# Mutating a minibinder against a bacterial aspartic protease

The target is a bacterial clan AA aspartic protease of the AF_0612 family, possibly a single domain of it. The binding site consists mostly of strands and loops, with aromatic rings and prolines lying among charged side chains.

Target sequence: MGHVFTEIELSNPRDPGLLPVKVTALADTGALMLCIPEHLALQLKLETESEREVSVADGRSKNVPYVGPIRVQFGKRFCFVGALVLGDEVLLGAVPMEDMGLVVSPGRREITPDPASPNIPRARVKSLTGQ

Starting minibinder, 63 residues: DELEVIIEVPDEEMAEYLAELLRWFANRGARGSSRPVSAEELRDLFARYQERYPMTVIIRPIR

Predicted structure:
């Protein structure tokens, strides 16, 4: 079982004039969330939403920033997620992969869209107007 | 209090993009917290888009 890397594009929807950043991400279905290094959070000017307690390799806990929103793009698919500011690699966890309908093919060492799972933006911006 | 957000843009793809972005803010609760009602945050967000795209944005409380 090898490591699966893919290119994704990250951008900050709070600042649409800021250039997106292409990064190589490690697909890691053992991780739940998107994880990004601090330097990317700073480059993208991401704002902290909360602090999250995480377990590190030595068994201790630490608090890390949870930042967002972040637009993650893979090919024609995208999602809006938050990320943990943790580590020195971009980890593409289960949440962004599920939101974009992506599958990992470990034998082929690639990530592909699941043809049975369309990633079509489905949102309603209107609430019922009160009168 | 809920907020009513009405966005008019000429481009359906931009409308769906902004709707999905609003969904992220609306669904902060999936991360264990109530979504704060922050009209100021939403106005600041959409003001940046209005600098770049022709759009009308109305944000008001629902009574």
């Amino acid at each position: 079982m090898g490591h699966v890397f893919t290119e994704i594009e990250l951008s900050n929807p709070r600042d649409p004039g800021l250039l997106p950043v292409k990064v190589t991400a490690l697909a890691d279905t053992g991780a739940l969330m998107l994880c990004i290094p601090e330097h990317l959070a700073l480059q993208l000017k991401l704002e902290t939403e909360s602090e999250r307690e995480v377990s590190v390799a030595d068994g201790r806990s630490k608090n890390v920033p949870y930042v967002g929103p972040i637009r993650v793009q893979f090919g024609k698919r995208f999602c809006f997620v938050g990320a943990l500011v943790l580590g020195d690699e971009v980890l593409l966890g289960a949440v962004p992969m599920e939101d974009m309908g992506l599958v990992v093919s470990p034998g082929r060492r690639e990530i592909t869209p699941d043809p049975a799972s369309p990633n079509i933006p489905r949102a309603r911006v209107k609430s019922l107007t009160g009168q | 209090d809920e907020l009513e957000v009405i966005i008019e843009v000429p481009d359906e793809e931009m409308a769906e993009y902004l709707a999905e972005l609003l969904r992220w803010f609306a669904n902060r609760g999936a991360r264990g917290s109530s979504r704060p009602v922050s009209a100021e945050e939403l106005r600041d967000l959409f003001a940046r888009y209005q600098e770049r795209y022709p759009m009308t944005v109305i944000i008001r409380p629902i009574r």

All structures and binding outcomes here are computational estimates, and none has been measured. Each candidate is made from, and compared with, the best design so far, called the parent sequence. Mutations always refer to the binder.

## Candidate 1: Arg48Tyr

Problem: Binder Arg48, in helix 2, forms a salt bridge with target Asp15, hydrogen-bonds to the Arg14 backbone and rests on Pro16. Would Arg48Tyr make binding worse or better?

Solution: Much worse, the prediction says. The binder no longer finds a reliable position on the target. A flexible, positive side chain probably suits this aspartate-bearing loop better than a neutral ring.

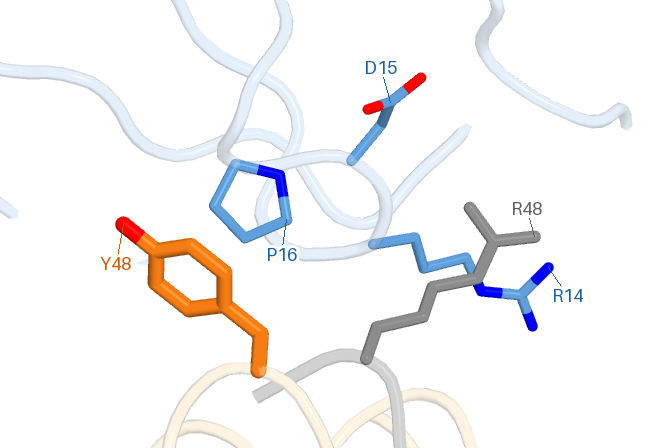
Arg48Tyr, with the old side chain in gray, the new one in orange, and target Arg14, Asp15 and Pro16 in blue. Only one of the repeated predictions is pictured each time, with dashes for its possible hydrogen bonds; only those that persist from model to model count as bonds in the text.

## Candidate 2: Glu2Arg/Pro10Asp

Problem: Neither Glu2, in the binder's first strand, nor Pro10, in a loop, touches the target consistently. How would you describe the impact of Glu2Arg/Pro10Asp on binding?

Solution: Positive, as modelled, and both mutations carry forward. Arg2 lies against target Thr129, while binder Arg35 gains a salt bridge to target Glu49, though it also nears the like-charged Arg14. The added contacts may help, but neither mutation can take sole credit.

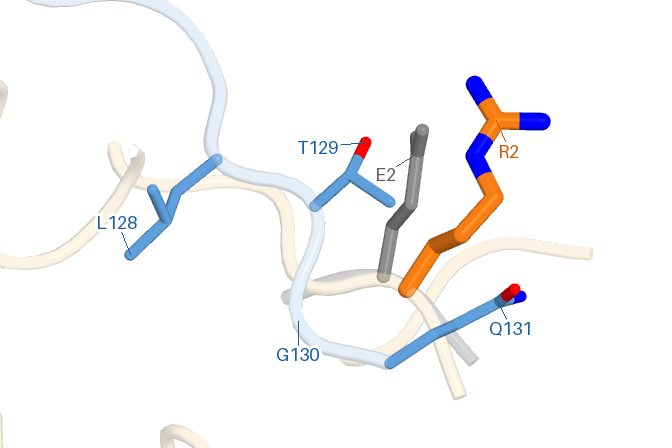
Glu2Arg beside target Leu128, Thr129, Gly130 and Gln131.

## Candidate 3: Glu20Lys

Problem: Binder Glu20, in helix 1, leans on target Phe78 and Phe80. Does Glu20Lys tend to improve or spoil binding?

Solution: It is predicted to improve it, and joins the parent sequence. Lysine still touches both rings and donates a hydrogen bond to the target's Phe78 backbone, which a charged glutamate cannot do. That plausibly outweighs contacts lost elsewhere with target Leu128 and Thr129.

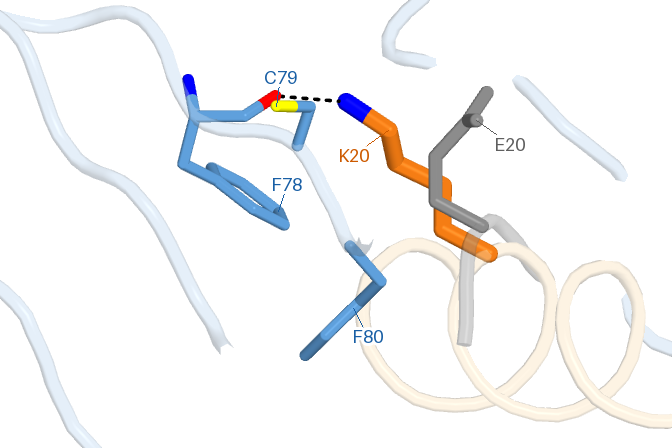
Glu20Lys with target Phe78, Cys79 and Phe80.

## Candidate 4: Ile7Val/Glu8Asp/Arg52Phe

Problem: Binder Ile7 and Glu8, in strand 1, touch target Val125 and Leu128 respectively. Binder Arg52, in helix 2, sits against target Pro16. Is Ile7Val/Glu8Asp/Arg52Phe an upgrade over the parent sequence?

Solution: No, it is a large predicted downgrade. Val7 only grazes the target, Asp8 loses its hold, and the binder shifts, although Phe52 meets target Pro16 and Gly17. The shorter side chains, the lost charge or both could be responsible.

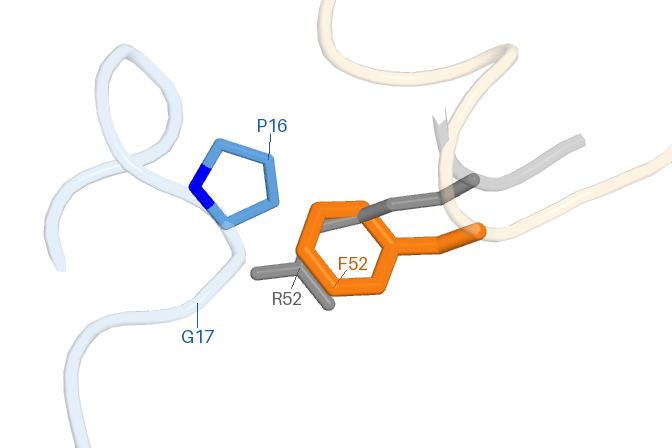
Arg52Phe next to target Pro16 and Gly17.

## Candidate 5: Arg52Phe

Problem: This time only binder Arg52, the neighbor of target Pro16, changes. Could Arg52Phe weaken the interaction?

Solution: Yes, it is expected to weaken it greatly. The ring just brushes target Pro16, suggesting that a flexible, charged arginine fits this loop better. This mutation alone could account for the previous result, leaving the two strand mutations unjudged.

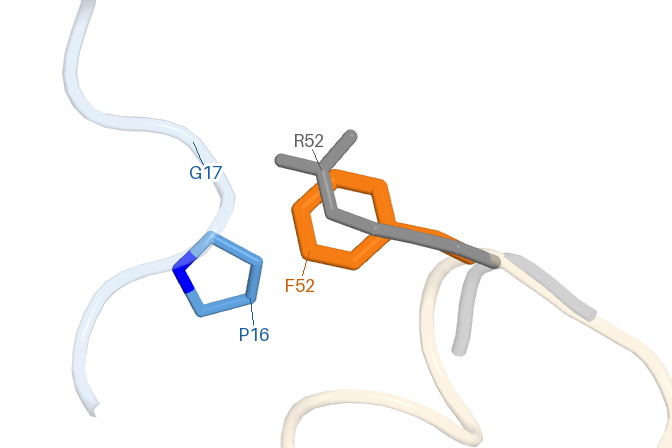
Arg52Phe alone, with target Pro16 and Gly17.

## Candidate 6: Ile7Gln/Phe25Tyr

Problem: Binder Ile7 touches target Val125, and binder Phe25, in helix 1, lies against target Arg14 and Pro69. Would Ile7Gln/Phe25Tyr make binding worse or better?

Solution: Far worse, by prediction. Tyr25 keeps both neighbors and adds a hydrogen bond to target Arg14, but Gln7 hardly reaches Val125 and the binder moves. Both mutations add polarity at hydrophobic contacts, which may cost more than the new bond repays.

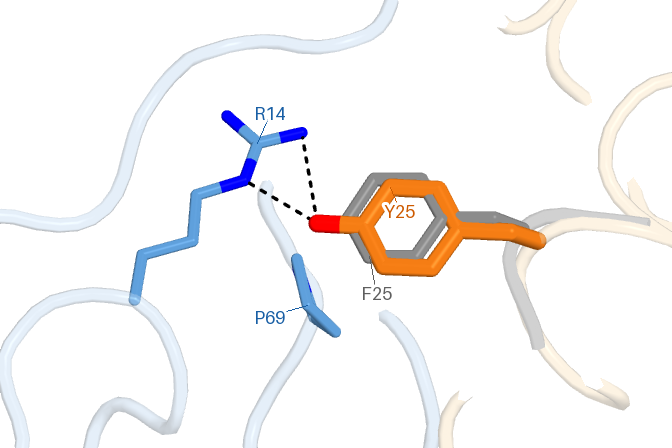
Phe25Tyr beside target Arg14 and Pro69.

## Candidate 7: Lys20Arg/Glu41Asp

Problem: Binder Lys20 engages target Phe78 and Phe80, while binder Glu41, in helix 2, forms a salt bridge with target Arg14. What impact does Lys20Arg/Glu41Asp have on binding?

Solution: A negative one, as computed. Arg20 preserves lysine's contacts, but Asp41 loses the salt bridge and the binder repositions. Aspartate has glutamate's charge with one carbon less, so insufficient reach is a reasonable, though unisolated, explanation.

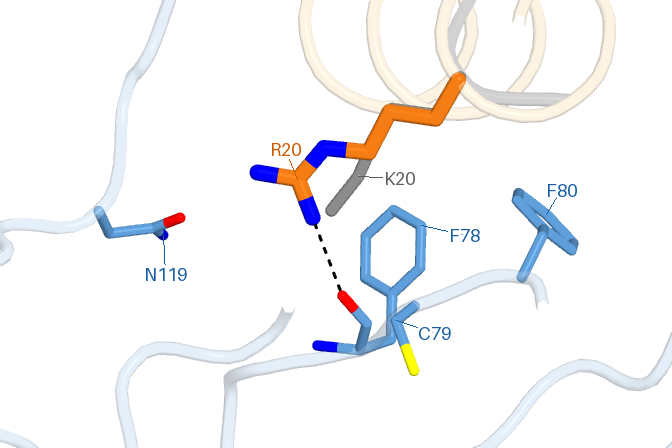
Lys20Arg with target Phe78, Cys79, Phe80 and Asn119.

## Candidate 8: Lys20Phe/Trp24Met/Ser34Thr

Problem: Binder Trp24, in helix 1, spans target Glu49, Gly68, Pro69, Phe80 and Val81. Binder Lys20 bonds to the target's Phe78 backbone, and Ser34, in a binder loop, skims target Glu49. Does Lys20Phe/Trp24Met/Ser34Thr tend to improve or spoil binding?

Solution: It is predicted to spoil it badly, and no dependable bound arrangement emerges. Methionine lacks tryptophan's broad face, and phenylalanine's side chain cannot donate lysine's hydrogen bond. Either loss could matter.

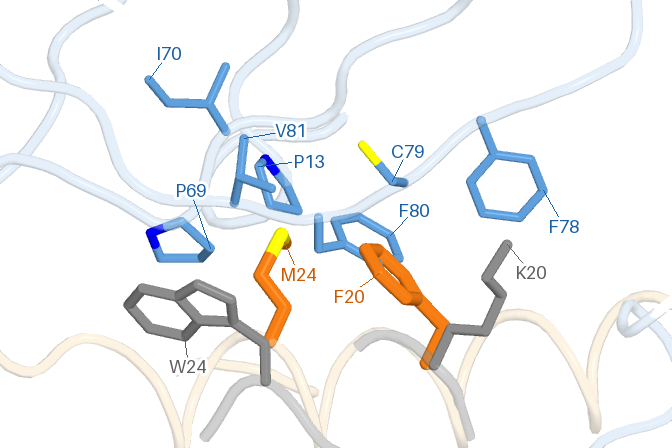
Trp24Met and Lys20Phe laid onto the parent sequence's pose, near target Pro69, Phe78, Phe80 and Val81.

## Candidate 9: Ile6Lys/Arg28His

Problem: Binder Ile6, in strand 1, has no lasting target contact. Binder Arg28, in helix 1, pairs with target Glu49 but also lies near the positive Arg14. Is Ile6Lys/Arg28His an upgrade?

Solution: No, it is modelled as a steep downgrade. The binder shifts, Lys6 meets target Lys126 and Ser127, and strand 1 gains backbone hydrogen bonds. His28, however, only grazes target Glu49 and Tyr66. The lost salt bridge may matter more than those gains.

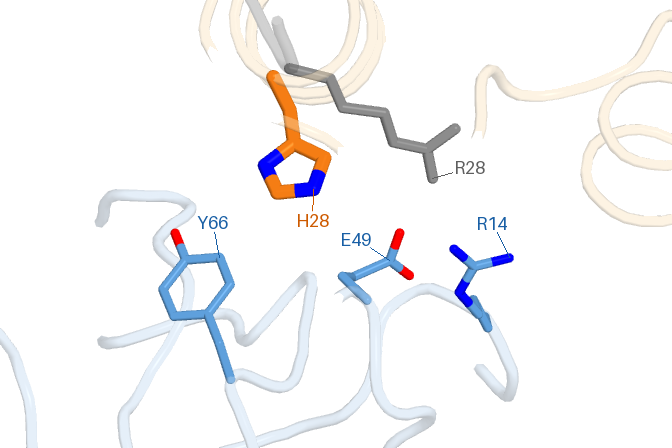
Arg28His among target Arg14, Glu49 and Tyr66.

## Candidate 10: Arg31Tyr/Ser34Asp/Arg48Lys

Problem: Binder Arg31, ending helix 1, hydrogen-bonds through its backbone to target Arg52. Binder Ser34 skims target Glu49, and binder Arg48 rests on target Pro16. Could Arg31Tyr/Ser34Asp/Arg48Lys weaken the interaction?

Solution: Unlikely; it is predicted to strengthen it, and all three mutations are kept. The old contacts persist, and Tyr31 also settles against target Tyr66. This aromatic contact is a plausible contributor, though its effect cannot be separated from the others.

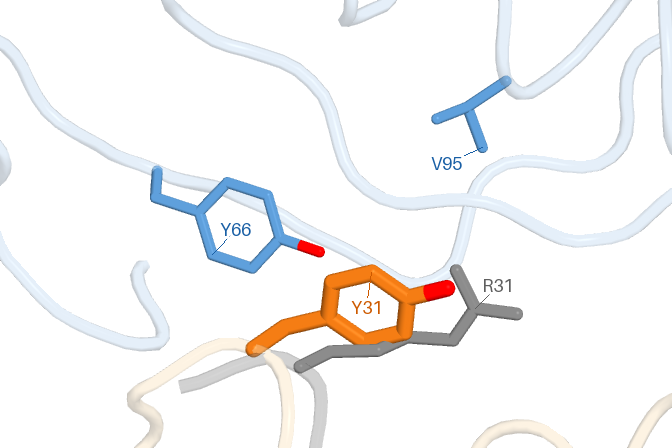
Arg31Tyr with target Tyr66 and Val95.

## Candidate 11: Val9Ala/Arg23Asn

Problem: Neither binder Val9, in a loop, nor Arg23, in helix 1, holds a regular contact with the target. Would Val9Ala/Arg23Asn make binding worse or better?

Solution: Much worse, according to the prediction. The replacements make no stable contact either, and the interface does not explain the drop. An effect on the binder's own fold or charge is possible.

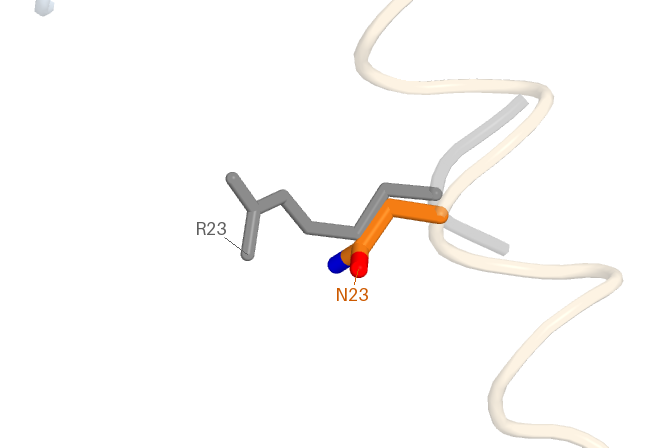
Arg23Asn, with no target residue close enough to draw.

## Candidate 12: Ile7Val/Leu18Phe

Problem: Binder Ile7 touches target Val125, while binder Leu18, in helix 1, has no consistent target partner. How would you describe the impact of Ile7Val/Leu18Phe?

Solution: Positive, as computed, and this becomes the parent sequence. Val7 merely brushes target Lys126, Phe18 stays off the interface, and binder Asp34 gains contact with target Ser50. These contacts explain little; altered packing inside the binder may contribute.

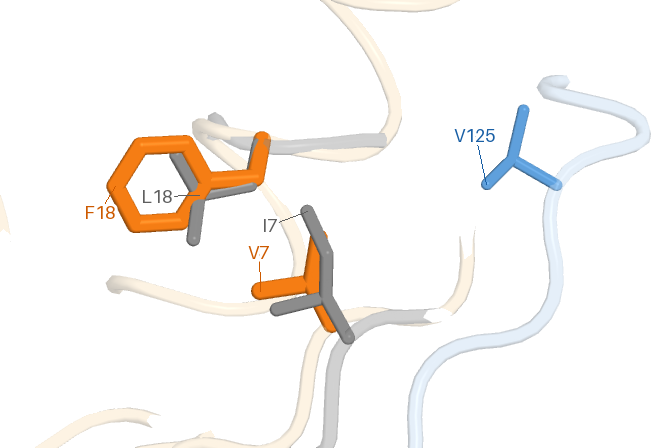
Ile7Val and Leu18Phe with target Val125.

## Candidate 13: Tyr31Phe/Tyr49Glu

Problem: The backbone of binder Tyr31 now hydrogen-bonds to target Arg52 and Tyr66. Binder Tyr49, in helix 2, covers target Pro13 and Pro16 and bonds to the Pro13 backbone. Does Tyr31Phe/Tyr49Glu tend to improve or spoil binding?

Solution: It is expected to spoil it severely. Phe31 touches target Met33, Arg52 and Tyr66 without the hydrogen bonds, and Glu49 on the binder retains only target Pro16. The binder shifts, losing bonds to target Glu49 and Ser50. Removing the ring from the prolines may be costly, although Phe31 could share the blame.

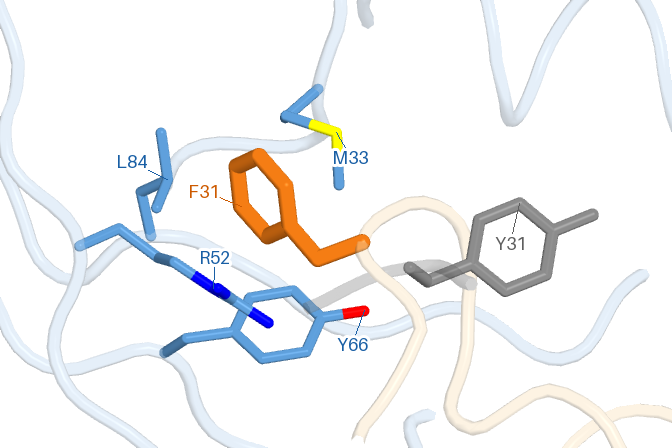
Tyr31Phe among target Met33, Arg52, Tyr66 and Leu84.

## Candidate 14: Leu22Phe

Problem: Binder Leu22, in helix 1, sits against target Val125. Is Leu22Phe an upgrade over the parent sequence?

Solution: No, the prediction is a major downgrade. Phe22 still meets target Val125, while binder Asp34 loses its packing against target Ser50. So small a contact change hardly explains the result, but the larger, rigid ring may fit poorly.

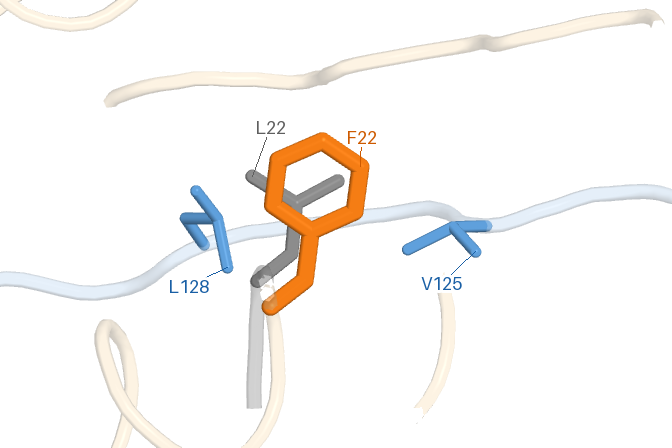
Leu22Phe near target Val125 and Leu128.

## Candidate 15: Glu8Asp/Lys20Arg/Arg23Asp

Problem: Binder Glu8 touches target Leu128, Lys20 engages target Phe78 and Phe80, and Arg23 now grazes target Asp99 and Ala123. Could Glu8Asp/Lys20Arg/Arg23Asp weaken the interaction?

Solution: Yes, weaker binding is predicted. Arg20 keeps lysine's contacts and adds a salt bridge to target Asp99, but neither new aspartate holds on to the target. Shortening position 8, or placing negative charge near Asp99, may outweigh that gain.

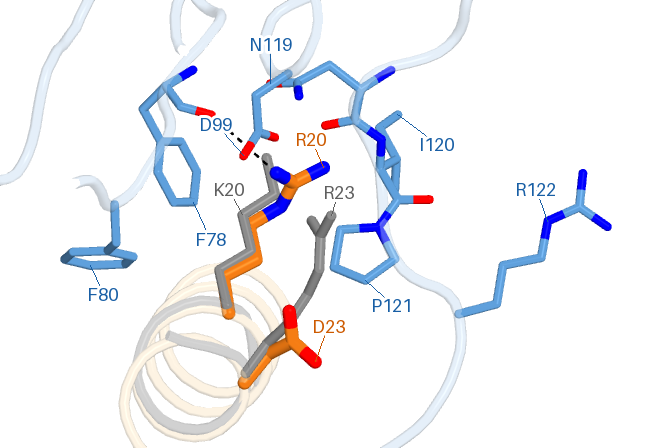
Lys20Arg and Arg23Asp with target residues including Phe78, Phe80 and Asp99.

## Candidate 16: Leu22Ile/Gly32Val

Problem: Binder Leu22 touches target Val125, and Gly32, in a binder loop, hydrogen-bonds through its backbone to target Ser50. Would Leu22Ile/Gly32Val make binding worse or better?

Solution: Worse, as modelled. Ile22 scarcely reaches target Val125, and Val32 trades the hydrogen bond for contact with target Tyr66. The binder moves, and its Ser33 and Asp34 lose their bonds to target Glu49. Glycine may allow a loop shape that branched valine resists, though Ile22 could also contribute.

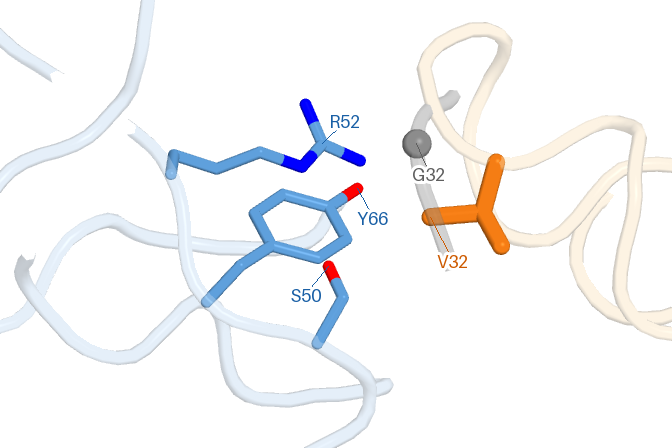
Gly32Val beside target Ser50, Arg52 and Tyr66.

## The final design

Candidate 12 is the best overall, and its predicted binding is far better than the starting design's. It carries Glu2Arg/Ile7Val/Pro10Asp/Leu18Phe/Glu20Lys/Arg31Tyr/Ser34Asp/Arg48Lys, and its interface is modelled with confidence.

Final sequence: DRLEVIVEVDDEEMAEYFAKLLRWFANRGAYGSDRPVSAEELRDLFAKYQERYPMTVIIRPIR

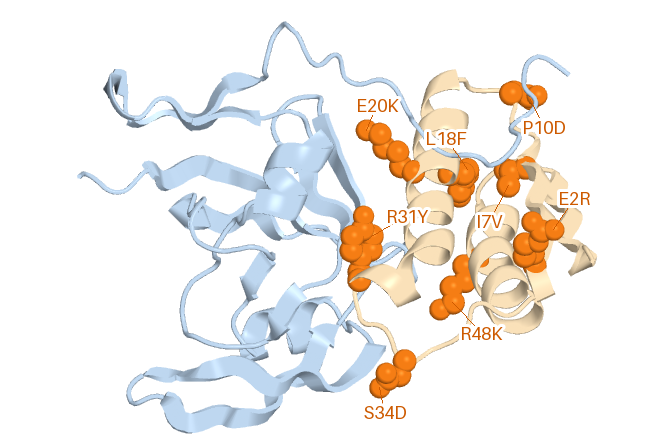
The final complex, with the target in pale blue, the binder in pale orange, and side chains that differ from the start as orange spheres.

## What this target wants from a binder

The predictions favor a hydrophobic face on helix 1, where binder Tyr17, Leu21, Trp24 and Phe25 cover the patch around target Pro69 and Phe80. Single mutations support lysine over glutamate at position 20, bonding to the target's Phe78 backbone, and leucine over phenylalanine at 22, against target Val125.

Around that core, the favored design matches charges: binder Arg28 and Arg35 pair with target Glu49, and binder Glu41 with target Arg14. The binder's Tyr31 to Asp34 segment, including its flexible glycine, hydrogen-bonds to the target's strands, mostly through its own backbone. Target Pro13 and Pro16 appear to suit tyrosine at binder position 49, flanked by long, positive side chains at 48 and 52.

The predictions argue most directly against tyrosine at 48 and phenylalanine at 22 or 52. More tentatively, since these mutations come in groups, they discourage shortening binder Glu8 or Glu41 and replacing Arg23, Trp24, Arg28, Gly32 or Tyr49. A new hydrogen bond or salt bridge is no guarantee of better predicted binding when existing contacts are lost along the way.